A surface that mixes aromatic rings with acidic side chains poses a double problem: a binder has to cover the rings while supplying partners for the polar groups that it shields from water. The site considered here, on cytolethal distending toxin subunit A/C from Glaesserella parasuis, is such a surface, and the binder is a 94-residue miniprotein. All structures and binding effects below are computed rather than measured, and may be mistaken.

The target sequence is: MLATSPSNTAEFNDFISIMGQNGAVITMWSVDRRSWLWMYPPLNSQDFGKLRNWRIERSFRQEHFRFTNQQMGSCMQAYGNGVIQDSCDPNNLDQDFELLPTSTGSVFIKSVSQQRCLTYNAVSTTGYFTLTLDRCDDKRITPLHDQTFYLTPPLLSANPL

The starting binder is: QSLFDLVRALVSRGGGYVSFRAISLLLIRLYEEDIKDDPKAQKLVKRLRKALQEYQDKARENGEDPDAPKEMRLTEEEWEVFLRLVERAAEAER

Here is the predicted structure of the unmutated complex.
């Protein structure tokens, strides 16, 4: 018996890009297991096609989410002071994230295992493409907007991969 | 312009140097079947994967862009194997 396909409409609607306020999107720059994830503007990353798109799935643990890559099917995973991609493992809490909504329609993306938020340093000229996990700014008196993301439509590939 | 032509133009100027971007783009396109009967290709791919990971680790540590035009040196034998793999990846794309 062949495995049943998910709904075609659900598959089309399942993918998004994850865009910082600086306009860069979370990108799988390298497809090797445990490679780091980076942020790049869409116009400067066309060669990476669907490596820039993610599916949001509810984790086996309620109220948590996972991000699976459109091209590779691997999962975003907290590791060290950042995020990598690796084979999806339903039991690995490092692949679980919380989405904390804001009043502007953006979200903080919080690692469940580390209790830290994805950060892209929107003001740095030398490292703004780097993703780190830092203390969440959601309760600072003067929050920096380098931890908030919009879940935007998936990017169309200029080059099919 | 085919992937083969682009990668060849990027890596042929220095005779045995290859950018990390070119390495990543090659590895994105290779399948396990492309190297399973080629021990020299298997050895090169293993070295390239390790080098690419170490490069990304260092770029991240230093706050640098991994997509910068930085290169690594290949031996003459490795260079010949690399070009063979680029040709295989380009053929598989069409």
């Amino acid at each position: 018996m062949l495995a049943t396909s998910p709904s075609n409409t659900a598959e089309f609607n399942d993918f998004i890009s994850i865009m910082g306020q600086n306009g860069a999107v979370i990108t799988m720059w390298s497809v090797d297991r445990r490679s780091w994830l980076w942020m790049y503007p869409p116009l400067n990353s066309q060669d990476f096609g669907k490596l820039r798109n993610w599916r949001i799935e509810r984790s086996f643990r309620q109220e948590h989410f996972r991000f699976t890559n459109q091209q590779m099917g691997s999962c975003m995973q907290a590791y060290g002071n950042g995020v990598i991609q690796d084979s999806c493992d339903p039991n690995n809490l490092d692949q679980d994230f919380e989405l904390l909504p804001t009043s502007t329609g953006s979200v903080f993306i919080k690692s469940v295992s580390q209790q830290r938020c994805l950060t892209y340093n929107a003001v740095s000229t030398t490292g703004y493409f780097t993703l780190t996990l830092d203390r969440c700014d959601d309760k600072r008196i003067t929050p920096l907007h380098d931890q908030t993301f919009y879940l935007t439509p998936p990017l169309l590939s200029a080059n099919p991969l | 312009q085919s992937l083969f032509d682009l990668v060849r133009a990027l890596v042929s100027r220095g005779g045995g140097y290859v950018s990390f971007r070119a390495i990543s783009l090659l590895l994105i396109r290779l399948y396990e079947e492309d190297i399973k009967d080629d021990p020299k290709a298997q050895k090169l791919v293993k070295r390239l994967r390790k080098a690419l990971q170490e490069y990304q680790d260092k770029a991240r540590e230093n706050g640098e862009d991994p997509d910068a035009p930085k290169e690594m040196r290949l031996t003459e034998e490795e260079w010949e194997v690399f070009l063979r793999l680029v040709e295989r990846a380009a053929e598989a794309e069409r």

In the starting model, binder helix 2 lays Leu25 and Ile28 against target Phe48, while its Arg21 forms a salt bridge with target Asp47. Helix 3 runs past target Trp29, Trp36 and Trp38, and the loop after it, carrying Asp65, Pro66 and Asp67, reaches target Tyr40. Each step applies mutations to the best binder so far, called the parent, and is judged against it.

Step 1 makes Gln53Arg/Arg60His, and predicted affinity increases greatly. Both positions lie in helix 3. Like the arginine before it, His60 rests on target Trp36 and Trp38 and hydrogen-bonds to the backbone of target Leu131, but it trades the bonds to target Asn81 for packing on Thr130. A compact ring may fit beside the tryptophans at less cost than a long, flexible chain. Arg53 only grazes target Asp32, though its charge could contribute. This design becomes the parent.

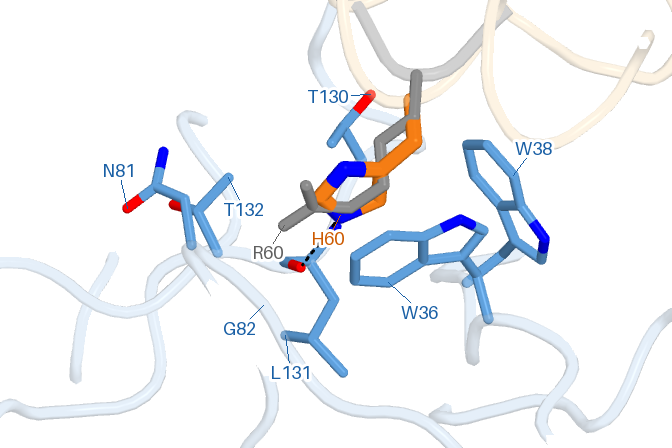
Arg60His is shown with the old side chain in gray, the new one in orange, and target residues including Trp36, Trp38, Thr130 and Leu131 in blue. The close-ups each come from a single predicted structure, whose polar contacts are dashed; the discussion ignores those that don't recur across predictions.

Step 2, Glu64Gln/Asp65Glu, scores far below the parent. In the loop, Asp65 hydrogen-bonds to target Tyr40 and lies against Phe129, whereas glutamate meets target Tyr128 instead. Position 64 gives up its faint contacts, and binder His60 loses target Trp38 and Leu131. Since the charge at position 65 is unchanged, side-chain length may matter there.

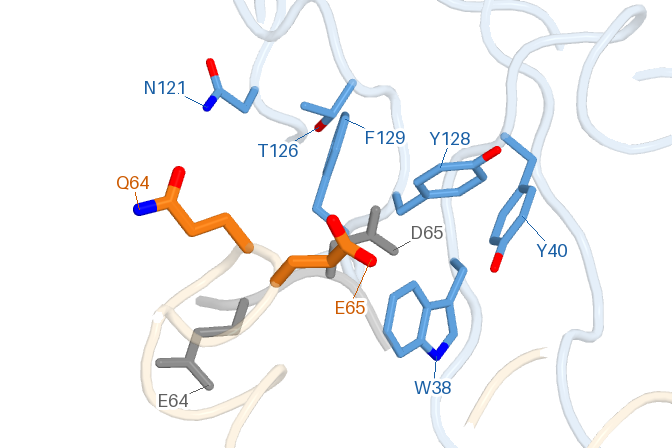
Asp65Glu and Glu64Gln appear with target Trp38, Tyr40, Tyr128 and Phe129.

With Phe20Trp/Arg21Tyr/Asp65Asn in step 3, predicted affinity decreases sharply. The complex cannot be modelled reliably, so only the parent's contacts offer clues. There, Arg21 pairs with target Asp47, bonds to the Asn44 backbone and leans on Phe48. Tyrosine cannot make that salt bridge, a plausible cost, although the other two mutations may share the blame.

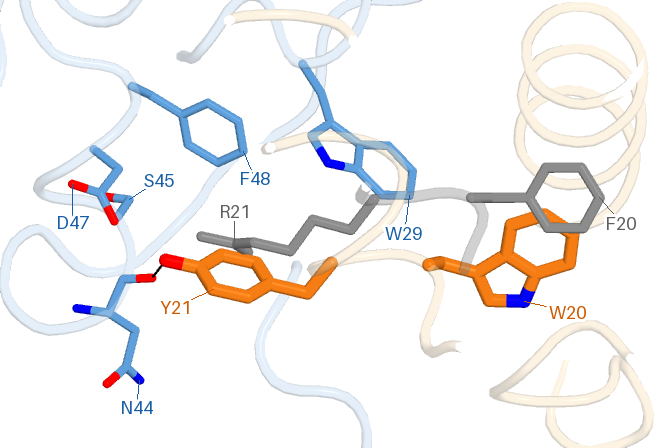
Arg21Tyr and Phe20Trp are drawn with target Trp29, Asn44, Asp47 and Phe48.

Step 4 introduces Leu52Gly/Pro66Phe and scores far below the parent. Leu52 and Pro66 both cover target Trp29, and the proline also touches target Trp38 and Tyr40. Glycine offers no side chain and tends to weaken a helix, while Phe66 makes only a backbone hydrogen bond with target Tyr128. Binder His60 and Asp67 lose contacts too, suggesting that the disturbance spreads across the aromatic patch.

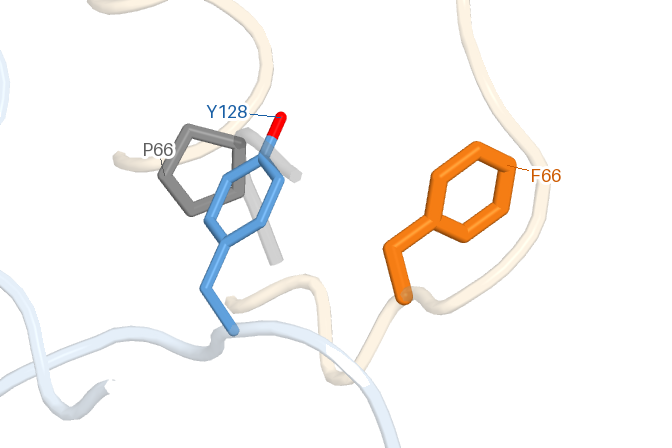
Pro66Phe is shown near target Tyr128, with the old binder overlaid on the new pose.

In step 5, Tyr31Glu/Ala59Val/Glu64Gly increases predicted affinity. Ala59 in helix 3 hardly reaches target Trp38, but valine packs against the ring, as binder Gln56 now does too. Gly64 brushes the target and may let the loop turn more easily, while Glu31 in helix 2 has no stable target partner. Better coverage of Trp38 is a reasonable explanation, though no mutation is isolated. All three are carried forward.

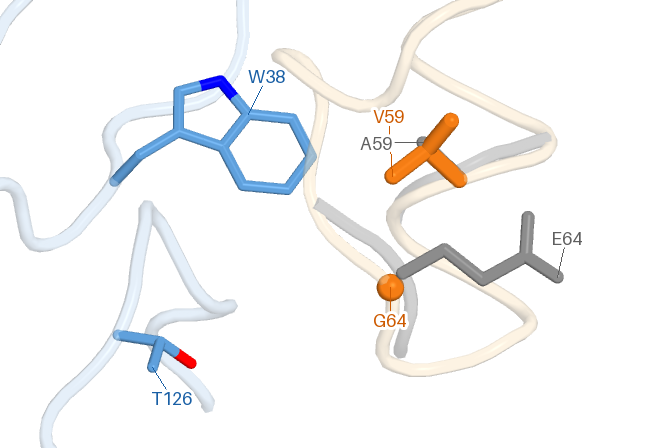
Glu64Gly and Ala59Val appear with target Trp38 and Thr126.

Step 6 tests Arg29Lys/Gln56Tyr/Asp67Glu, with a large decrease in predicted affinity. No trustworthy pose emerges. In the parent, Gln56 fits against target Trp29 and Trp38 and hydrogen-bonds to Ser30, while binder Asp67 bonds to target Trp29 and Tyr40. A bulky ring and a longer acid could each upset this geometry. Binder Arg29 has little contact to lose.

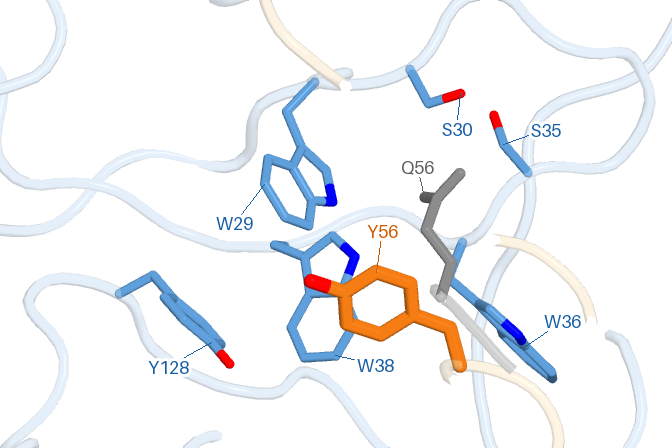
Gln56Tyr is drawn among target Trp29, Ser30, Trp36 and Trp38.

Gln1Arg/Ser24Arg/Leu27Ile/Pro66Thr, in step 7, scores far below the parent. Arg24 keeps the serine's contacts with target Trp29 and adds Phe48 and a salt bridge to Asp47. However, the binder shifts: its Leu25 and Ile28 come off target Phe48, and Thr66 lacks the proline's tryptophan contacts. Positions 1 and 27 lose only glancing contacts. The new interactions apparently cannot pay for the packing that disappears.

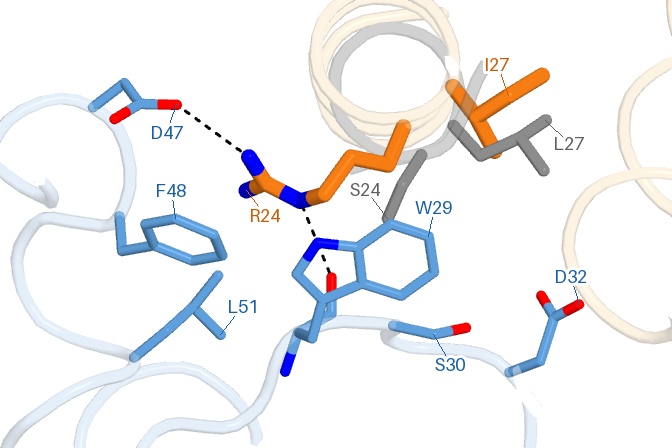
Ser24Arg and Leu27Ile are shown with target Trp29, Asp32, Asp47 and Phe48.

Step 8 makes Ser2Glu/Ile28Val/Gln56Phe, and predicted affinity decreases steeply. The binder's placement is uncertain, but the parent suggests a cost for each change. Glu2 would put an acid near target Asp47. Valine shortens the side chain that sits among target Val31, Phe48 and Leu51, and Phe56 cannot reproduce the glutamine's hydrogen bond to target Ser30.

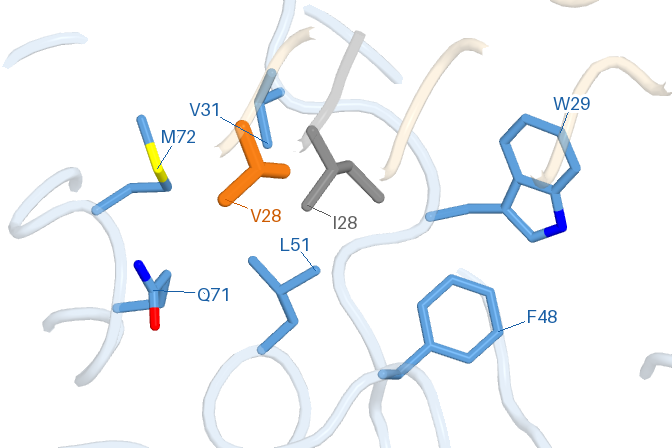
Ile28Val appears with target Val31, Phe48, Leu51 and Met72.

Step 9, Leu10Ala/Ala41Gly/Asn62Ala, scores above the parent. None of these positions, in helices 1 and 3, holds a steady contact with the target before or after. A close approach between like charges, binder Asp5 and target Asp47, disappears, but the contacts do not otherwise explain the gain. The three mutations join the parent.

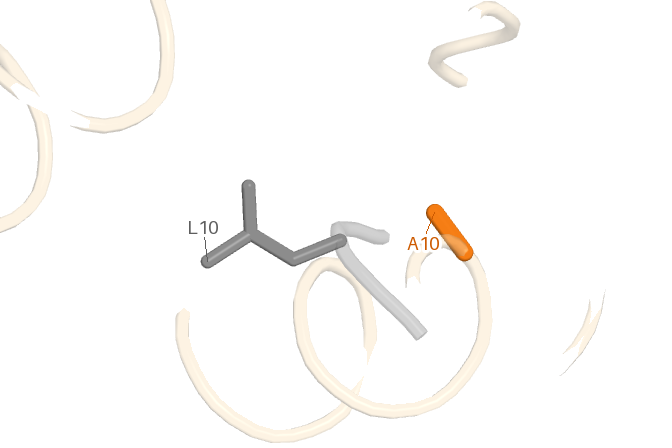
Leu10Ala is shown with no target residue near enough to draw.

For Ser2Tyr/Asp57Trp/Asp65Tyr in step 10, predicted affinity decreases greatly. Tyr2 replaces a backbone hydrogen bond to target Asp47 with packing, and Trp57 exchanges a bond to target Trp36 for packing on Trp36 and Tyr79. Tyr65 leaves target Phe129, while binder Gln56 and His60 lose their bonds to target Ser30 and Leu131. Extra rings seem a poor substitute for well-placed polar groups, even on an aromatic surface.

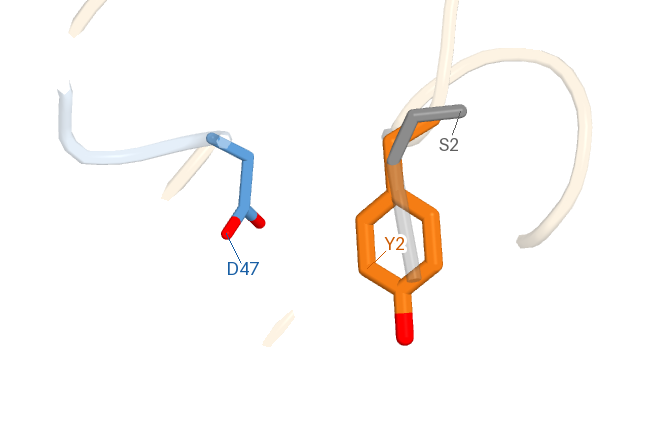
Ser2Tyr is drawn beside target Asp47.

Step 11 brings Val18Ile/Glu33Val/Arg73Glu and leaves predicted affinity essentially unchanged. These strand and loop positions have no lasting target contact in either form. Elsewhere, binder Glu31 gains packing on target Val31 and binder Ser2 loses its bond to target Asp47, changes that may offset each other. The parent is retained.

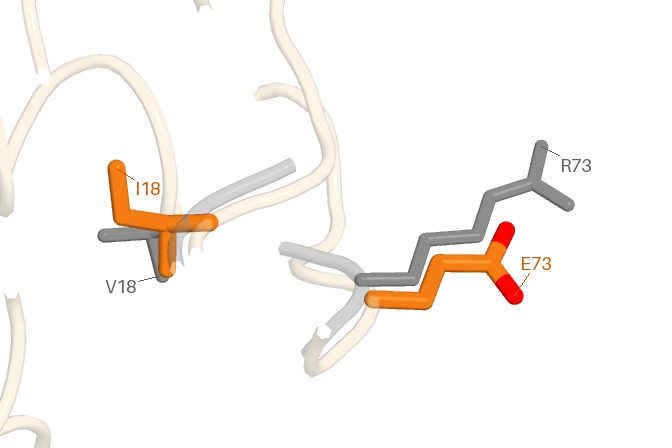
Val18Ile and Arg73Glu appear with no target residue within drawing range.

In step 12, Ile28Ser/Leu52Trp/Pro66Leu scores far below the parent, and no dependable complex is modelled. All three original residues supply nonpolar packing. Serine would leave the patch at target Val31, Phe48 and Leu51 poorly filled, while tryptophan and leucine could crowd target Trp29. Removing proline may also loosen the loop.

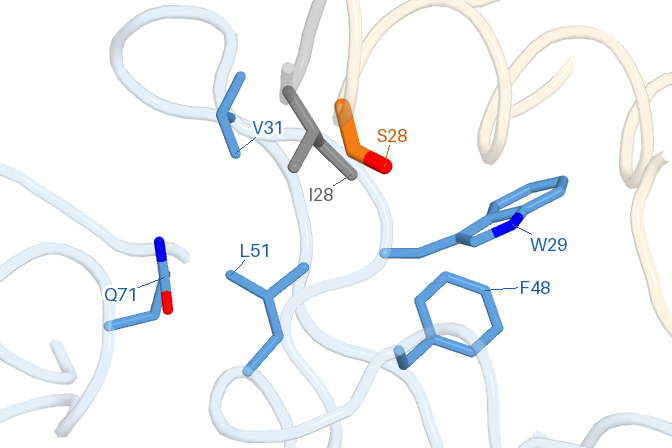
Ile28Ser is shown with target Trp29, Val31, Phe48 and Leu51.

Step 13 combines Leu27Tyr/Gln56Tyr/His60Met/Asp65Thr, and predicted affinity decreases sharply. Without a reliable pose, any explanation is tentative. Methionine lacks the ring and hydrogen-bond donor that His60 presents to target Trp36, Trp38 and Leu131, and an aromatic residue again replaces Gln56. Changes at binder Asp65, which touches target Phe129, and at the peripheral Leu27 may add to the loss.

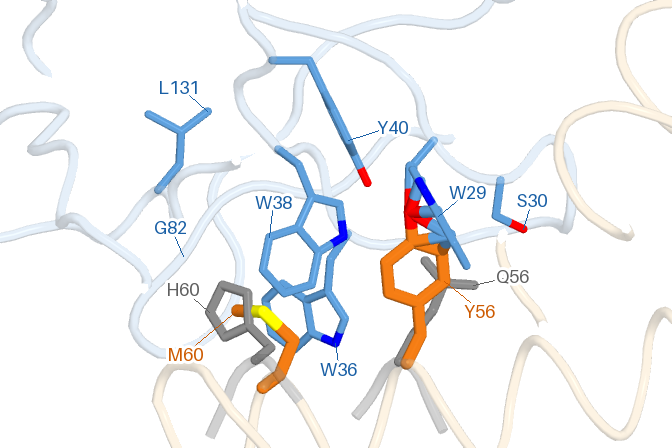
His60Met and Gln56Tyr are drawn with target Trp29, Ser30, Trp36, Trp38 and Leu131.

Leu25His/Asp57Glu/Asp65Asn, step 14, scores far below the parent. His25 adds a hydrogen bond to target Asp47, and Glu57 keeps the one to target Trp36. Asn65 moves from target Phe129 to bond with Val123 and Thr125. Meanwhile, binder Ile28 loses target Phe48, and binder Gln56 loses target Ser30. New hydrogen bonds can thus accompany a poorer prediction, perhaps because they draw the binder out of position.

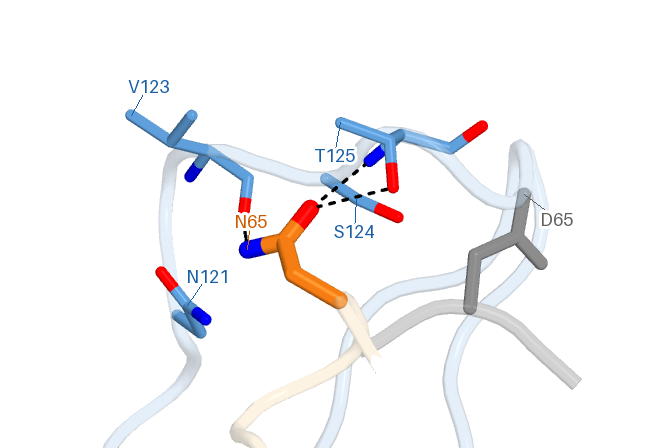
Asp65Asn appears with target Val123, Ser124 and Thr125, the old binder superimposed on the new pose.

Step 15 makes Phe20Ile/Arg21Met/Asp57Met, giving a large decrease in predicted affinity and no credible pose. Methionine can imitate the nonpolar stem of Arg21 but not its salt bridge with target Asp47. It is also a poor stand-in for Asp57 as a hydrogen-bond partner of target Trp36. Losing these polar links may account for the result.

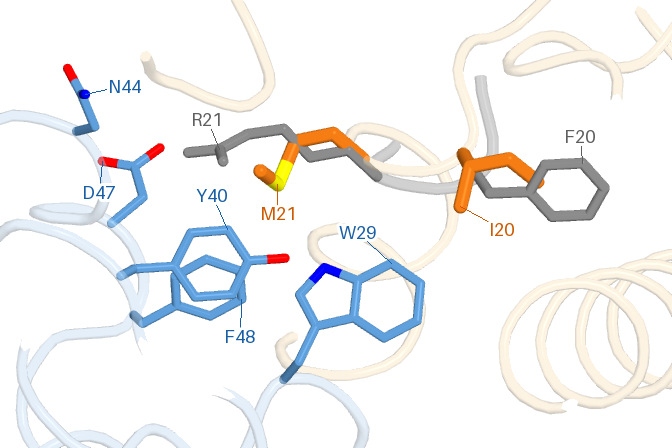
Arg21Met and Phe20Ile are shown with target Trp29, Asn44, Asp47 and Phe48.

With Ser2Gly/Phe4Val/Glu33Val/Ala89Val in step 16, predicted affinity increases. Val4 in helix 1 and Val89 in helix 4 make new contacts with target Leu161, as does binder Arg29, and binder Glu31 settles against target Val31 and Met72. Gly2 preserves the backbone bond to target Asp47, and Val33 stays off the interface. The broader packing plausibly outweighs two lost hydrogen bonds, from Arg21 to target Asn44 and from Asp67 to target Tyr40. This becomes the parent.

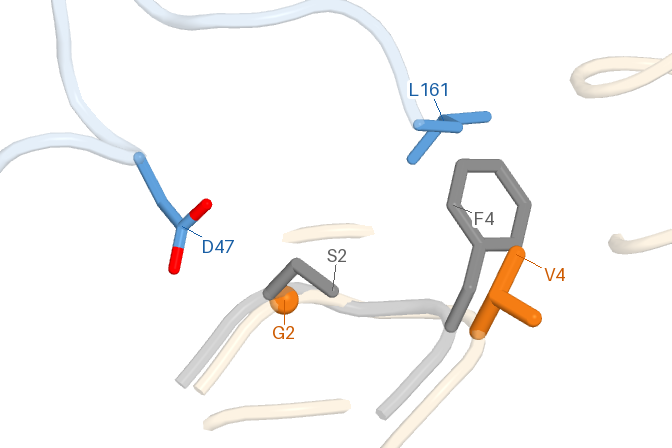
Ser2Gly and Phe4Val are drawn with target Asp47 and Leu161.

Step 17, Gly2Leu/Leu25Arg, scores about level with the parent. Arg25 still lies on target Phe48 and forms a salt bridge with Asp47, but binder Arg21 loses its own bridge to that acid. Leu2 lacks the glycine's backbone bond, and binder Arg29 and Val89 leave target Leu161. This looks like an exchange of interactions without net benefit, and the mutations are not kept.

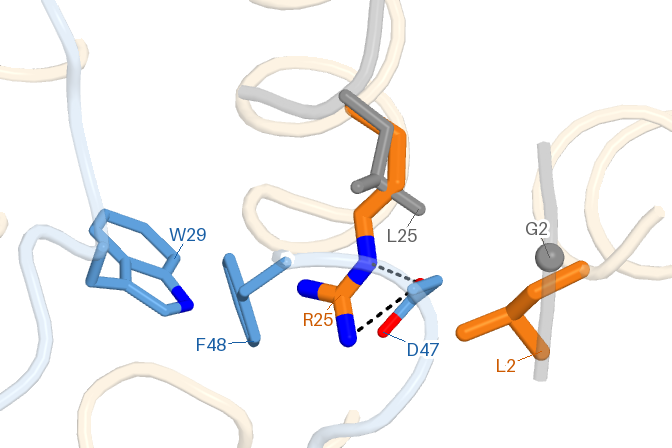
Leu25Arg and Gly2Leu appear with target Trp29, Asp47 and Phe48.

The best design overall comes from step 16 and also carries the mutations of steps 1, 5 and 9. Its predicted affinity is far above that of the start, and its interface is modelled with confidence.

Its sequence is: QGLVDLVRAAVSRGGGYVSFRAISLLLIRLEEVDIKDDPKGQKLVKRLRKALREYQDKVHEAGGDPDAPKEMRLTEEEWEVFLRLVERVAEAER

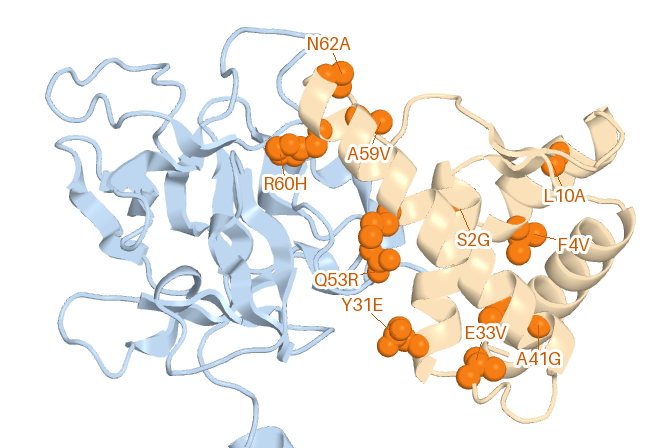
The whole final complex shows the target in pale blue and the binder in pale orange, with side chains that differ from the start as orange spheres.

Because mutations always come in groups here, the preferences of single positions are inferences. Over target Trp29, Trp36, Trp38 and Tyr40, the predictions favor close packing from binder Leu52, Val59 and Pro66, together with side chains that both pack and hydrogen-bond: Gln56, His60, Asp65 and Asp67. Binder Asp57 adds a polar partner for target Trp36. Around target Phe48, they favor isoleucine at binder position 28 and a side chain with a nonpolar stretch at 25, with valines at 4 and 89 extending coverage to target Leu161. The acids are met by arginines, at binder position 21 or possibly 25 for target Asp47, and at 49 and 53 for target Asp32.

The predictions disfavor designs that put an aromatic ring at binder position 56, shrink Ile28, remove the charge of Arg21, or replace Leu52, Asp57, Asp65 or Pro66. Above all, they favor additions that preserve the existing fit against the target's rings over bulk or extra hydrogen bonds that come at its expense.